# Side-chain changes in a minibinder against the UPF0235 protein KKY_3248

Target, the UPF0235 protein KKY_3248 from Devosiaceae: MTGPTFYTLLADGARVGLRVTPNADANRIEGARIRADGACLLAVRVCAPPDKGAANTAVIALLAKALSLPKSALTLASGQTSRTKVILVRGEPGPLFSALESLAAR

Starting design, a 75-residue minibinder: SDAELERLLREAARALRAGRLSDERSERIAARIRSFPSWRAAMARLFNEVDGESVRDLLRLYERVREADRRARRR

The site on the target combines a strand running through Thr8, Leu9 and Leu10, nearby loop residues including Thr2, Ala11 and Glu92, and a helix that begins with Pro93, Gly94 and Pro95 and continues through Phe97 and Ser98. The starting design covers it with its third and fourth helices.

All structures and outcomes here come from computer prediction, with nothing measured in the laboratory. Each candidate is compared with the parent, the best design up to that point.

## 1. Ala44Tyr and Asp51Phe

Both mutations place aromatic rings on the binder's third helix. In the parent, Ala44 rests against target Leu9 and Leu10, and Asp51 against target Thr2.

The calculation strongly disfavors the pair, and the starting design remains the parent. No reliable complex emerges, so the rings' contacts are unknown. A tyrosine may be too large for the space a methyl group fills beside the strand, although either mutation could be responsible.

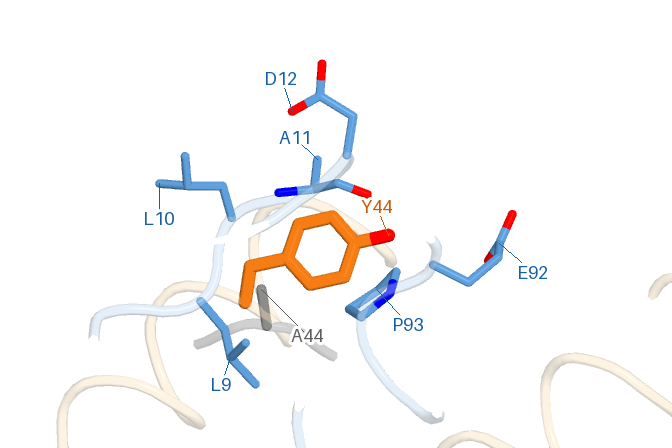
Ala44Tyr laid onto the parent's pose near target Leu9, Leu10 and Pro93, with the old side chain in gray, the new one in orange and target residues in blue. Only one of the repeated predictions is pictured each time, with dashes for its possible hydrogen bonds; the text counts only contacts that most of the models share.

## 2. Ala41Arg and Tyr62Ile

Binder Ala41 only grazes target Ala11. Tyr62, on the fourth helix, hydrogen-bonds to target Glu92 and lies over Gly94 and Pro95.

The predicted effect is negative, and neither mutation is kept. The candidate cannot be placed on the target with confidence. Isoleucine has neither a flat ring nor a hydroxyl, which may account for the loss, but the long, charged arginine could also contribute.

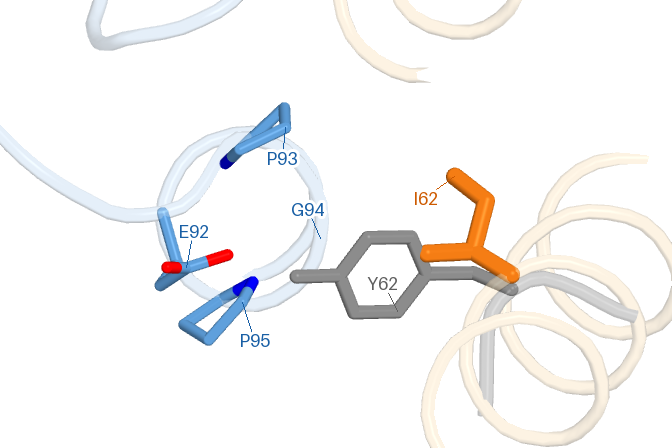
Tyr62Ile laid onto the parent's pose, with target Glu92, Pro93, Gly94 and Pro95.

## 3. Asn48Phe and Tyr62Met

Binder Asn48 sits against target Thr8 and Leu9 and hydrogen-bonds to the Leu9 backbone. Tyr62 makes the parent's hydrogen bond to target Glu92 and covers the start of the target helix.

Together these mutations are expected to hurt badly, so the parent stands. The binding mode is again unresolved. Neither replacement can reproduce the original hydrogen bond, and removing two such anchors at once is a plausible cause.

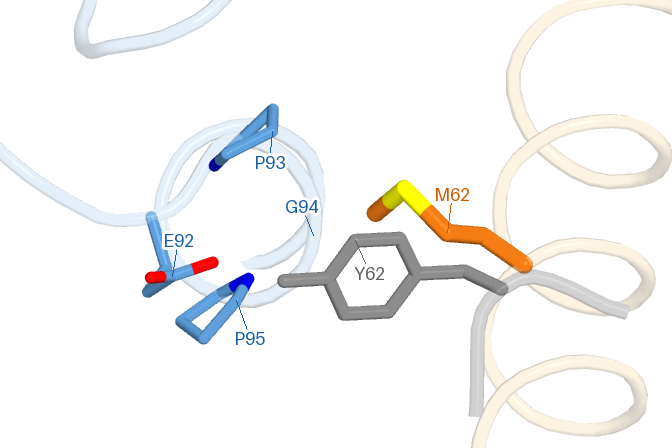
Tyr62Met laid onto the parent's pose beside target Glu92 through Pro95.

## 4. Val50Ile and Val55Ala

Val50, on the binder's third helix, has no consistent contact with the target. Val55, on the fourth, packs against target Phe97.

The modelled interaction gets stronger, and this candidate becomes the parent. Ile50 brushes target Thr2, while Ala55 still reaches Phe97. Binder Tyr62 gains a contact with target Pro93, whereas Phe47 loses Pro93, Leu58 loses Phe97 and Leu59 loses Ser98. A smaller residue at 55 may let the helices settle differently around the Phe97 ring, but the contacts do not clearly explain the gain or assign it to one mutation.

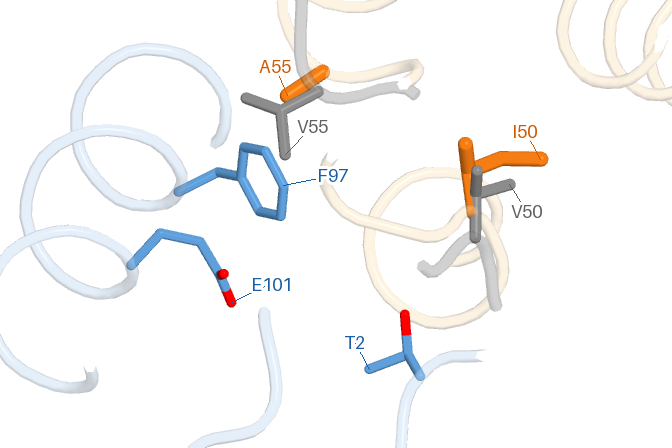
Val55Ala and Val50Ile, with target Thr2, Phe97 and Glu101.

## 5. Ala41Leu and Tyr62Met

Binder Ala41 lies at the edge of target Ala11. In the current parent, Tyr62 hydrogen-bonds to target Glu92 and packs along Glu92, Pro93 and Gly94.

The predicted effect is strongly negative, and both mutations are dropped. No dependable pose is found. Methionine at 62 has now appeared in two heavily disfavored pairs, suggesting that a flexible hydrophobic chain is a poor substitute for the ring, though neither pair isolates it.

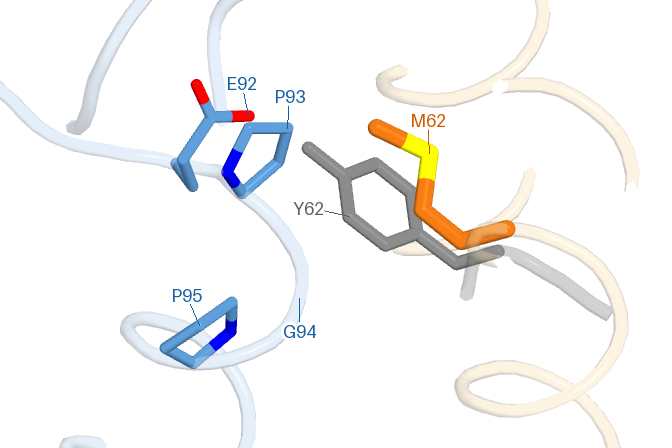
Tyr62Met, shown with target Glu92, Pro93 and Gly94.

## 6. Asp51Gly

This single mutation removes a side chain near the end of the binder's third helix. In the parent, Asp51 makes only slight contact with target Thr2.

The calculation favors the change by a wide margin, and Gly51 is carried forward. The glycine lightly touches target Phe97, binder Leu59 regains target Ser98, and Tyr62 regains Pro95. The aspartate may have been a poor fit, holding a charge near a hydrophobic ring without a bonding partner on the target. Glycine's small size and backbone freedom could also help the fourth helix seat.

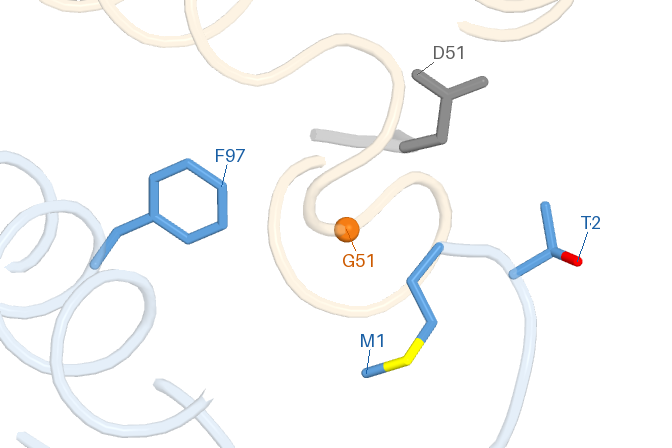
Asp51Gly beside target Met1, Thr2 and Phe97.

## 7. Leu9Met and Gly52Arg

The binder's own Leu9, in its first helix, makes no steady contact with the target. Gly52, at the end of the third helix, skims target Phe97 and Glu101.

This pair is expected to help, and both mutations enter the parent. Arg52 hydrogen-bonds to the backbone of target Gly3 and lies against Glu101, while binder Leu59 loses target Ser98. Met9 stays out of the interface. Arginine's reach and its positive charge beside an acidic residue offer the likelier explanation, although an indirect effect of Met9 cannot be excluded.

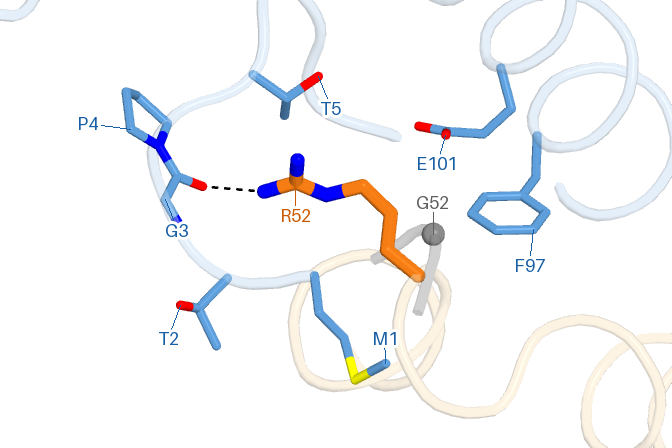
Gly52Arg, with target Gly3, Phe97 and Glu101.

## 8. Gly51Ile and Leu59Ile

Binder Gly51 sits just within reach of target Phe97, and Leu59 packs against Gly94 and Phe97.

The modelled interaction gets much weaker, leaving the parent unchanged. There is no trustworthy pose to inspect. Isoleucine at 51 may crowd the space that glycine opened, consistent with the earlier result for the pair containing Phe51. Moving the side-chain branch closer to the backbone at 59 could also spoil the fit.

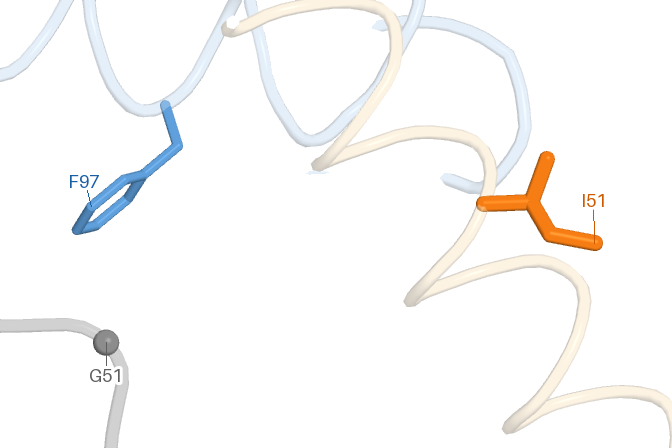
Gly51Ile laid onto the parent's pose next to target Phe97.

## 9. Arg40Ile

Arg40, on the binder's third helix, forms a salt bridge with target Glu92 and packs against both that residue and Ala11.

Isoleucine here is strongly disfavored by the calculation and is not kept. It touches target Ala11 and Pro93, and binder Arg66 takes over a salt bridge to Glu92. Elsewhere, Leu59 gains target Ser98, but Arg52 loses its bond to Gly3 and Tyr62 loses Pro93. The result suggests that a long, positive side chain matters at 40 itself, since the substitute bridge does not make up the loss.

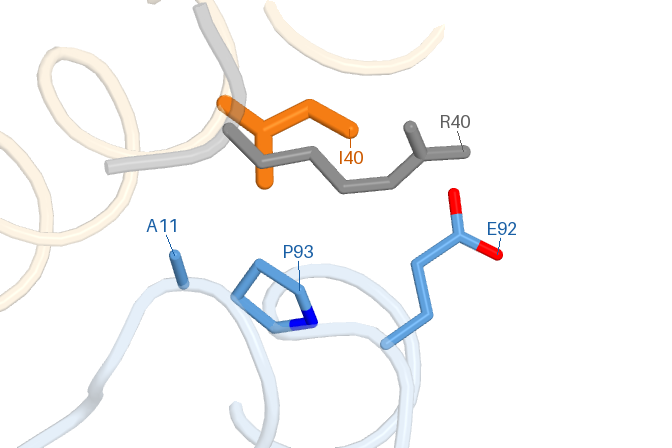
Arg40Ile, with target Ala11, Glu92 and Pro93.

## 10. Arg34Gly and Gly51Pro

Arg34, in the binder's second helix, has no regular partner on the target. Gly51 has only its light contact with target Phe97.

The predicted effect is negative, so the parent is retained. Gly34 makes no steady contact, and Pro51 grazes target Met1. Binder Arg52 trades its hydrogen bond to target Gly3 for a salt bridge with Glu101. Proline's rigid ring may distort the helix end and redirect its neighbor, while glycine at 34 may destabilize the second helix.

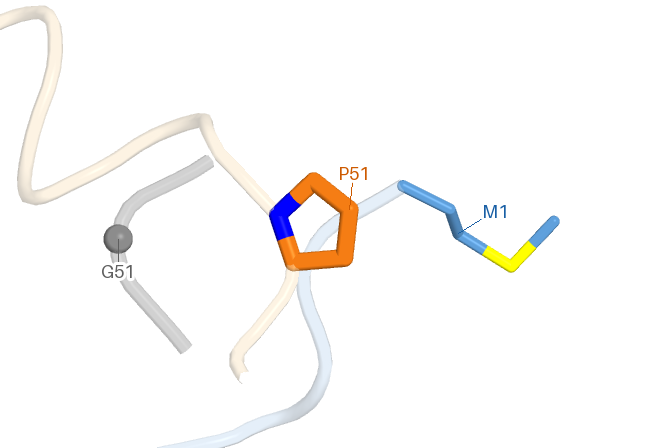
Gly51Pro near target Met1, with the old binder laid onto the new pose.

## 11. Tyr62Trp and Arg66Lys

Both mutations lie on the binder's fourth helix. Tyr62 hydrogen-bonds to target Glu92 and covers Pro93, Gly94 and Pro95, while Arg66 rests against Glu92.

The modelled interaction is essentially unchanged, and the parent stays. Trp62 spans target Glu92 through Pro95 without the hydrogen bond, Lys66 forms a salt bridge with Glu92, and binder Arg40 packs less against Glu92. A broad aromatic face appears to suit this proline- and glycine-rich surface, though the lysine may be offsetting a cost of the tryptophan.

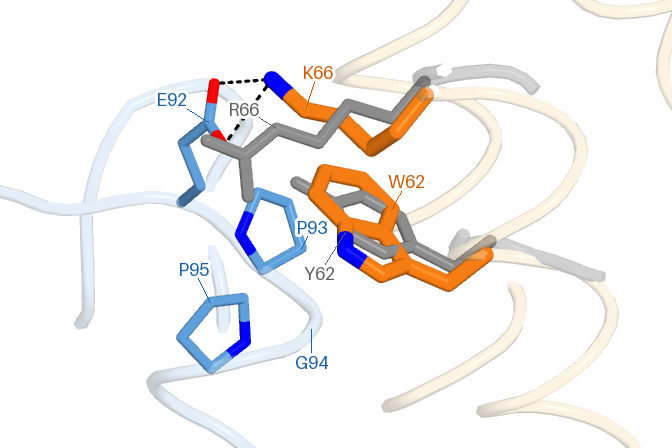
Tyr62Trp and Arg66Lys against target Glu92, Pro93, Gly94 and Pro95.

## 12. Ala41Ser and Leu59Glu

Binder Ala41 has a marginal contact with target Ala11, and Leu59 covers target Gly94 and Phe97.

The calculation disfavors this candidate, which is set aside. Ser41 touches Ala11 just as lightly. Glu59 keeps Phe97 and hydrogen-bonds to target Ser98 but loses Gly94. Binder Arg52 gains target Phe97, and Arg40 packs less against Glu92. One new hydrogen bond probably does not repay the cost of putting a carboxylate on a nonpolar patch, although the serine's share is unknown.

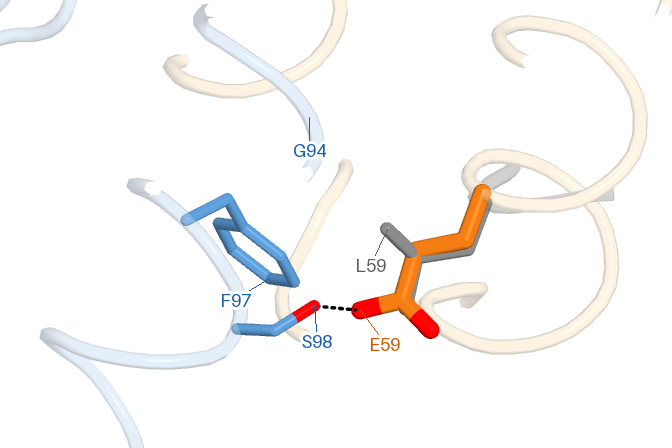
Leu59Glu, with target Gly94, Phe97 and Ser98.

## 13. Arg52Val and Tyr62Leu

Binder Arg52 bonds to the target Gly3 backbone and packs against Glu101. Tyr62 bonds to target Glu92 and lies across Pro93 through Pro95.

A large negative effect is predicted, and neither mutation survives. Val52 keeps only the Glu101 contact, Leu62 has no steady contact at all, and binder Phe47 loses target Gly94. The shorter aliphatic side chains seem to release both ends of the interface. Every candidate lacking an aromatic ring at 62 has been disfavored, though always with a second mutation present.

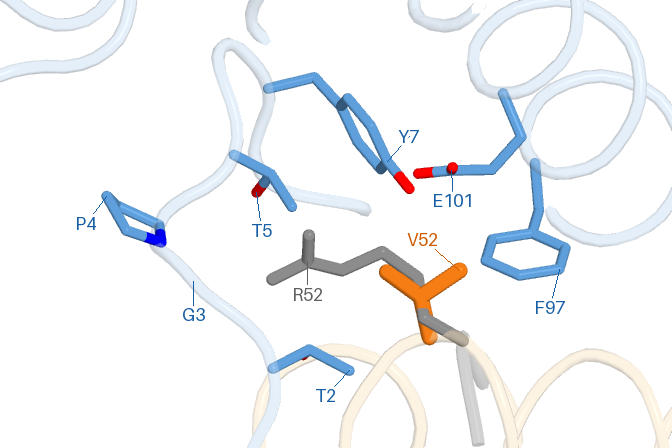
Arg52Val, with target Gly3, Phe97 and Glu101 among the surrounding residues.

## 14. Ala44Val

This mutation adds two methyl groups to binder Ala44, which sits against target Leu9 and Leu10.

Valine is expected to hurt considerably, and alanine is retained. Val44 keeps both leucines and adds target Pro93. Binder Tyr62 and Arg66 gain packing and a salt bridge, respectively, with target Glu92, but Arg40 loses its packing on Ala11 and Glu92, and Asn48 loses Thr8. The added bulk probably wedges the third helix away from the strand, which would also fit the result for the pair containing Tyr44.

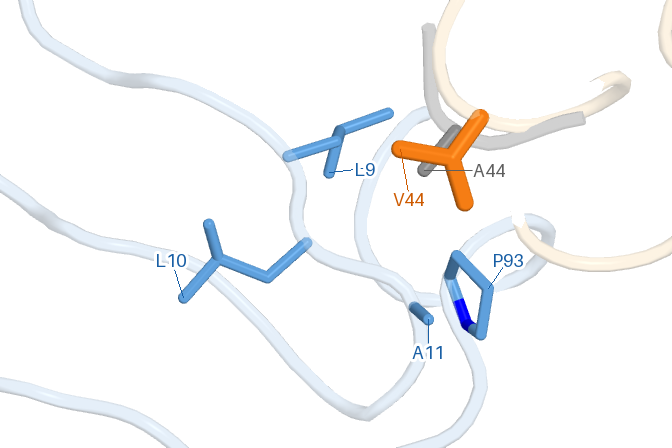
Ala44Val, with target Leu9, Leu10, Ala11 and Pro93.

## 15. Asn48His

Binder Asn48 packs against target Thr8 and Leu9 and hydrogen-bonds to the Leu9 backbone. Histidine is also polar, but larger and ring-shaped.

The modelled interaction weakens sharply, so Asn48 stays. His48 loses the backbone bond and only brushes target Met1, Thr5 and Tyr7. Binder Arg52 switches from target Gly3 to a salt bridge with Glu101, and Leu59 loses Phe97. The strand edge appears to need the length and geometry of a small amide, which neither histidine nor the earlier phenylalanine supplies.

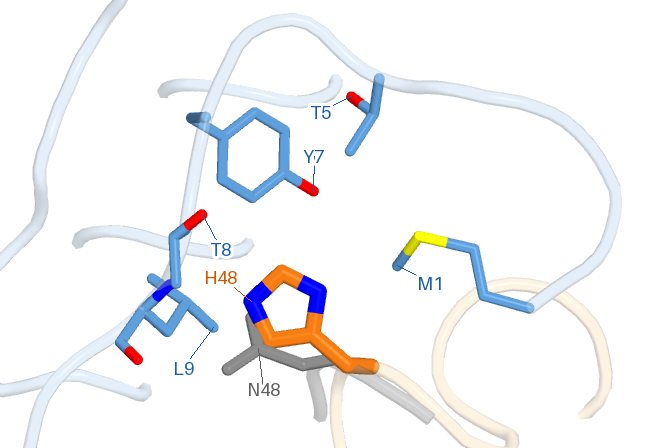
Asn48His, with target Met1, Thr5, Tyr7, Thr8 and Leu9.

## 16. Arg40Tyr and Phe47Thr

Binder Arg40 contacts target Ala11 and forms a salt bridge with Glu92. Phe47 sits between the target's strand and helix, touching Leu9, Pro93, Gly94 and Phe97.

The calculation strongly disfavors the combination, and it is discarded. No convincing complex is predicted. Tyrosine, like isoleucine before it, cannot form the salt bridge, and threonine is probably too small and polar to fill the central hydrophobic site. Their separate costs are unknown.

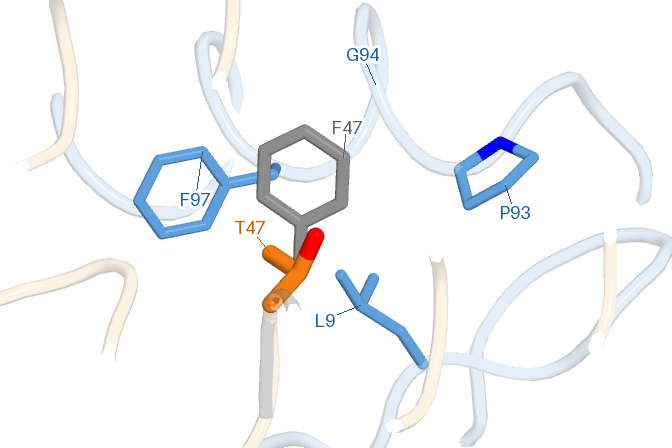
Phe47Thr laid onto the parent's pose among target Leu9, Pro93, Gly94 and Phe97.

## The resulting design

The best design is candidate 7, carrying Leu9Met, Val50Ile, Asp51Gly, Gly52Arg and Val55Ala. Its interface is modelled with confidence, and its predicted interaction is much stronger than that of the starting design.

Final sequence: SDAELERLMREAARALRAGRLSDERSERIAARIRSFPSWRAAMARLFNEIGRESARDLLRLYERVREADRRARRR

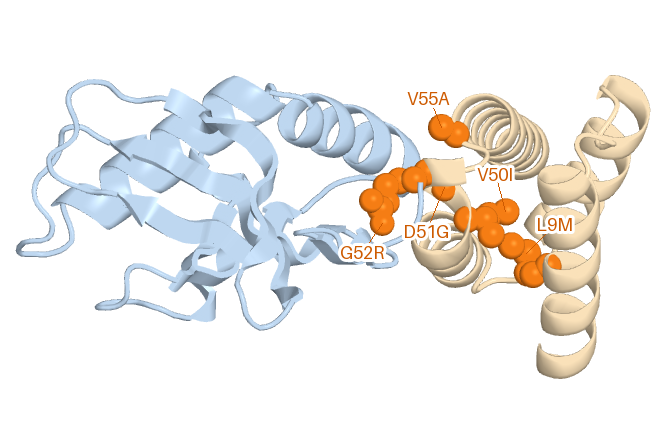
The final complex, with the target in pale blue, the binder in pale orange and the side chains that differ from the start as orange spheres.

## What the target wants from a binder

Along the target strand, the predictions favor a close fit, with alanine at binder position 44 against Leu9 and Leu10, and asparagine at 48 bonding to the Leu9 backbone. At target Glu92, they favor a salt bridge from binder Arg40, with Arg66 alongside. Single mutations support the choices at 40, 44 and 48.

Over the target helix, the favored design places binder Phe47 in the central hydrophobic site, Ala55 and Leu59 against Phe97, and an aromatic ring at 62 across Pro93 through Pro95. The evidence here comes from paired mutations and is less certain. Near the target's N-terminal loop, the predictions favor glycine at 51, the clearest improvement, and probably arginine at 52 to reach Gly3 and Glu101.

The calculations argue against extra bulk at 44, rings at 48 and loss of the positive charge at 40. More tentatively, they disfavor bulky or rigid residues at 51, an acid at 59 and aliphatic residues at 62. In these models, a new salt bridge or added hydrophobic contact does not make up for displacing an existing anchor.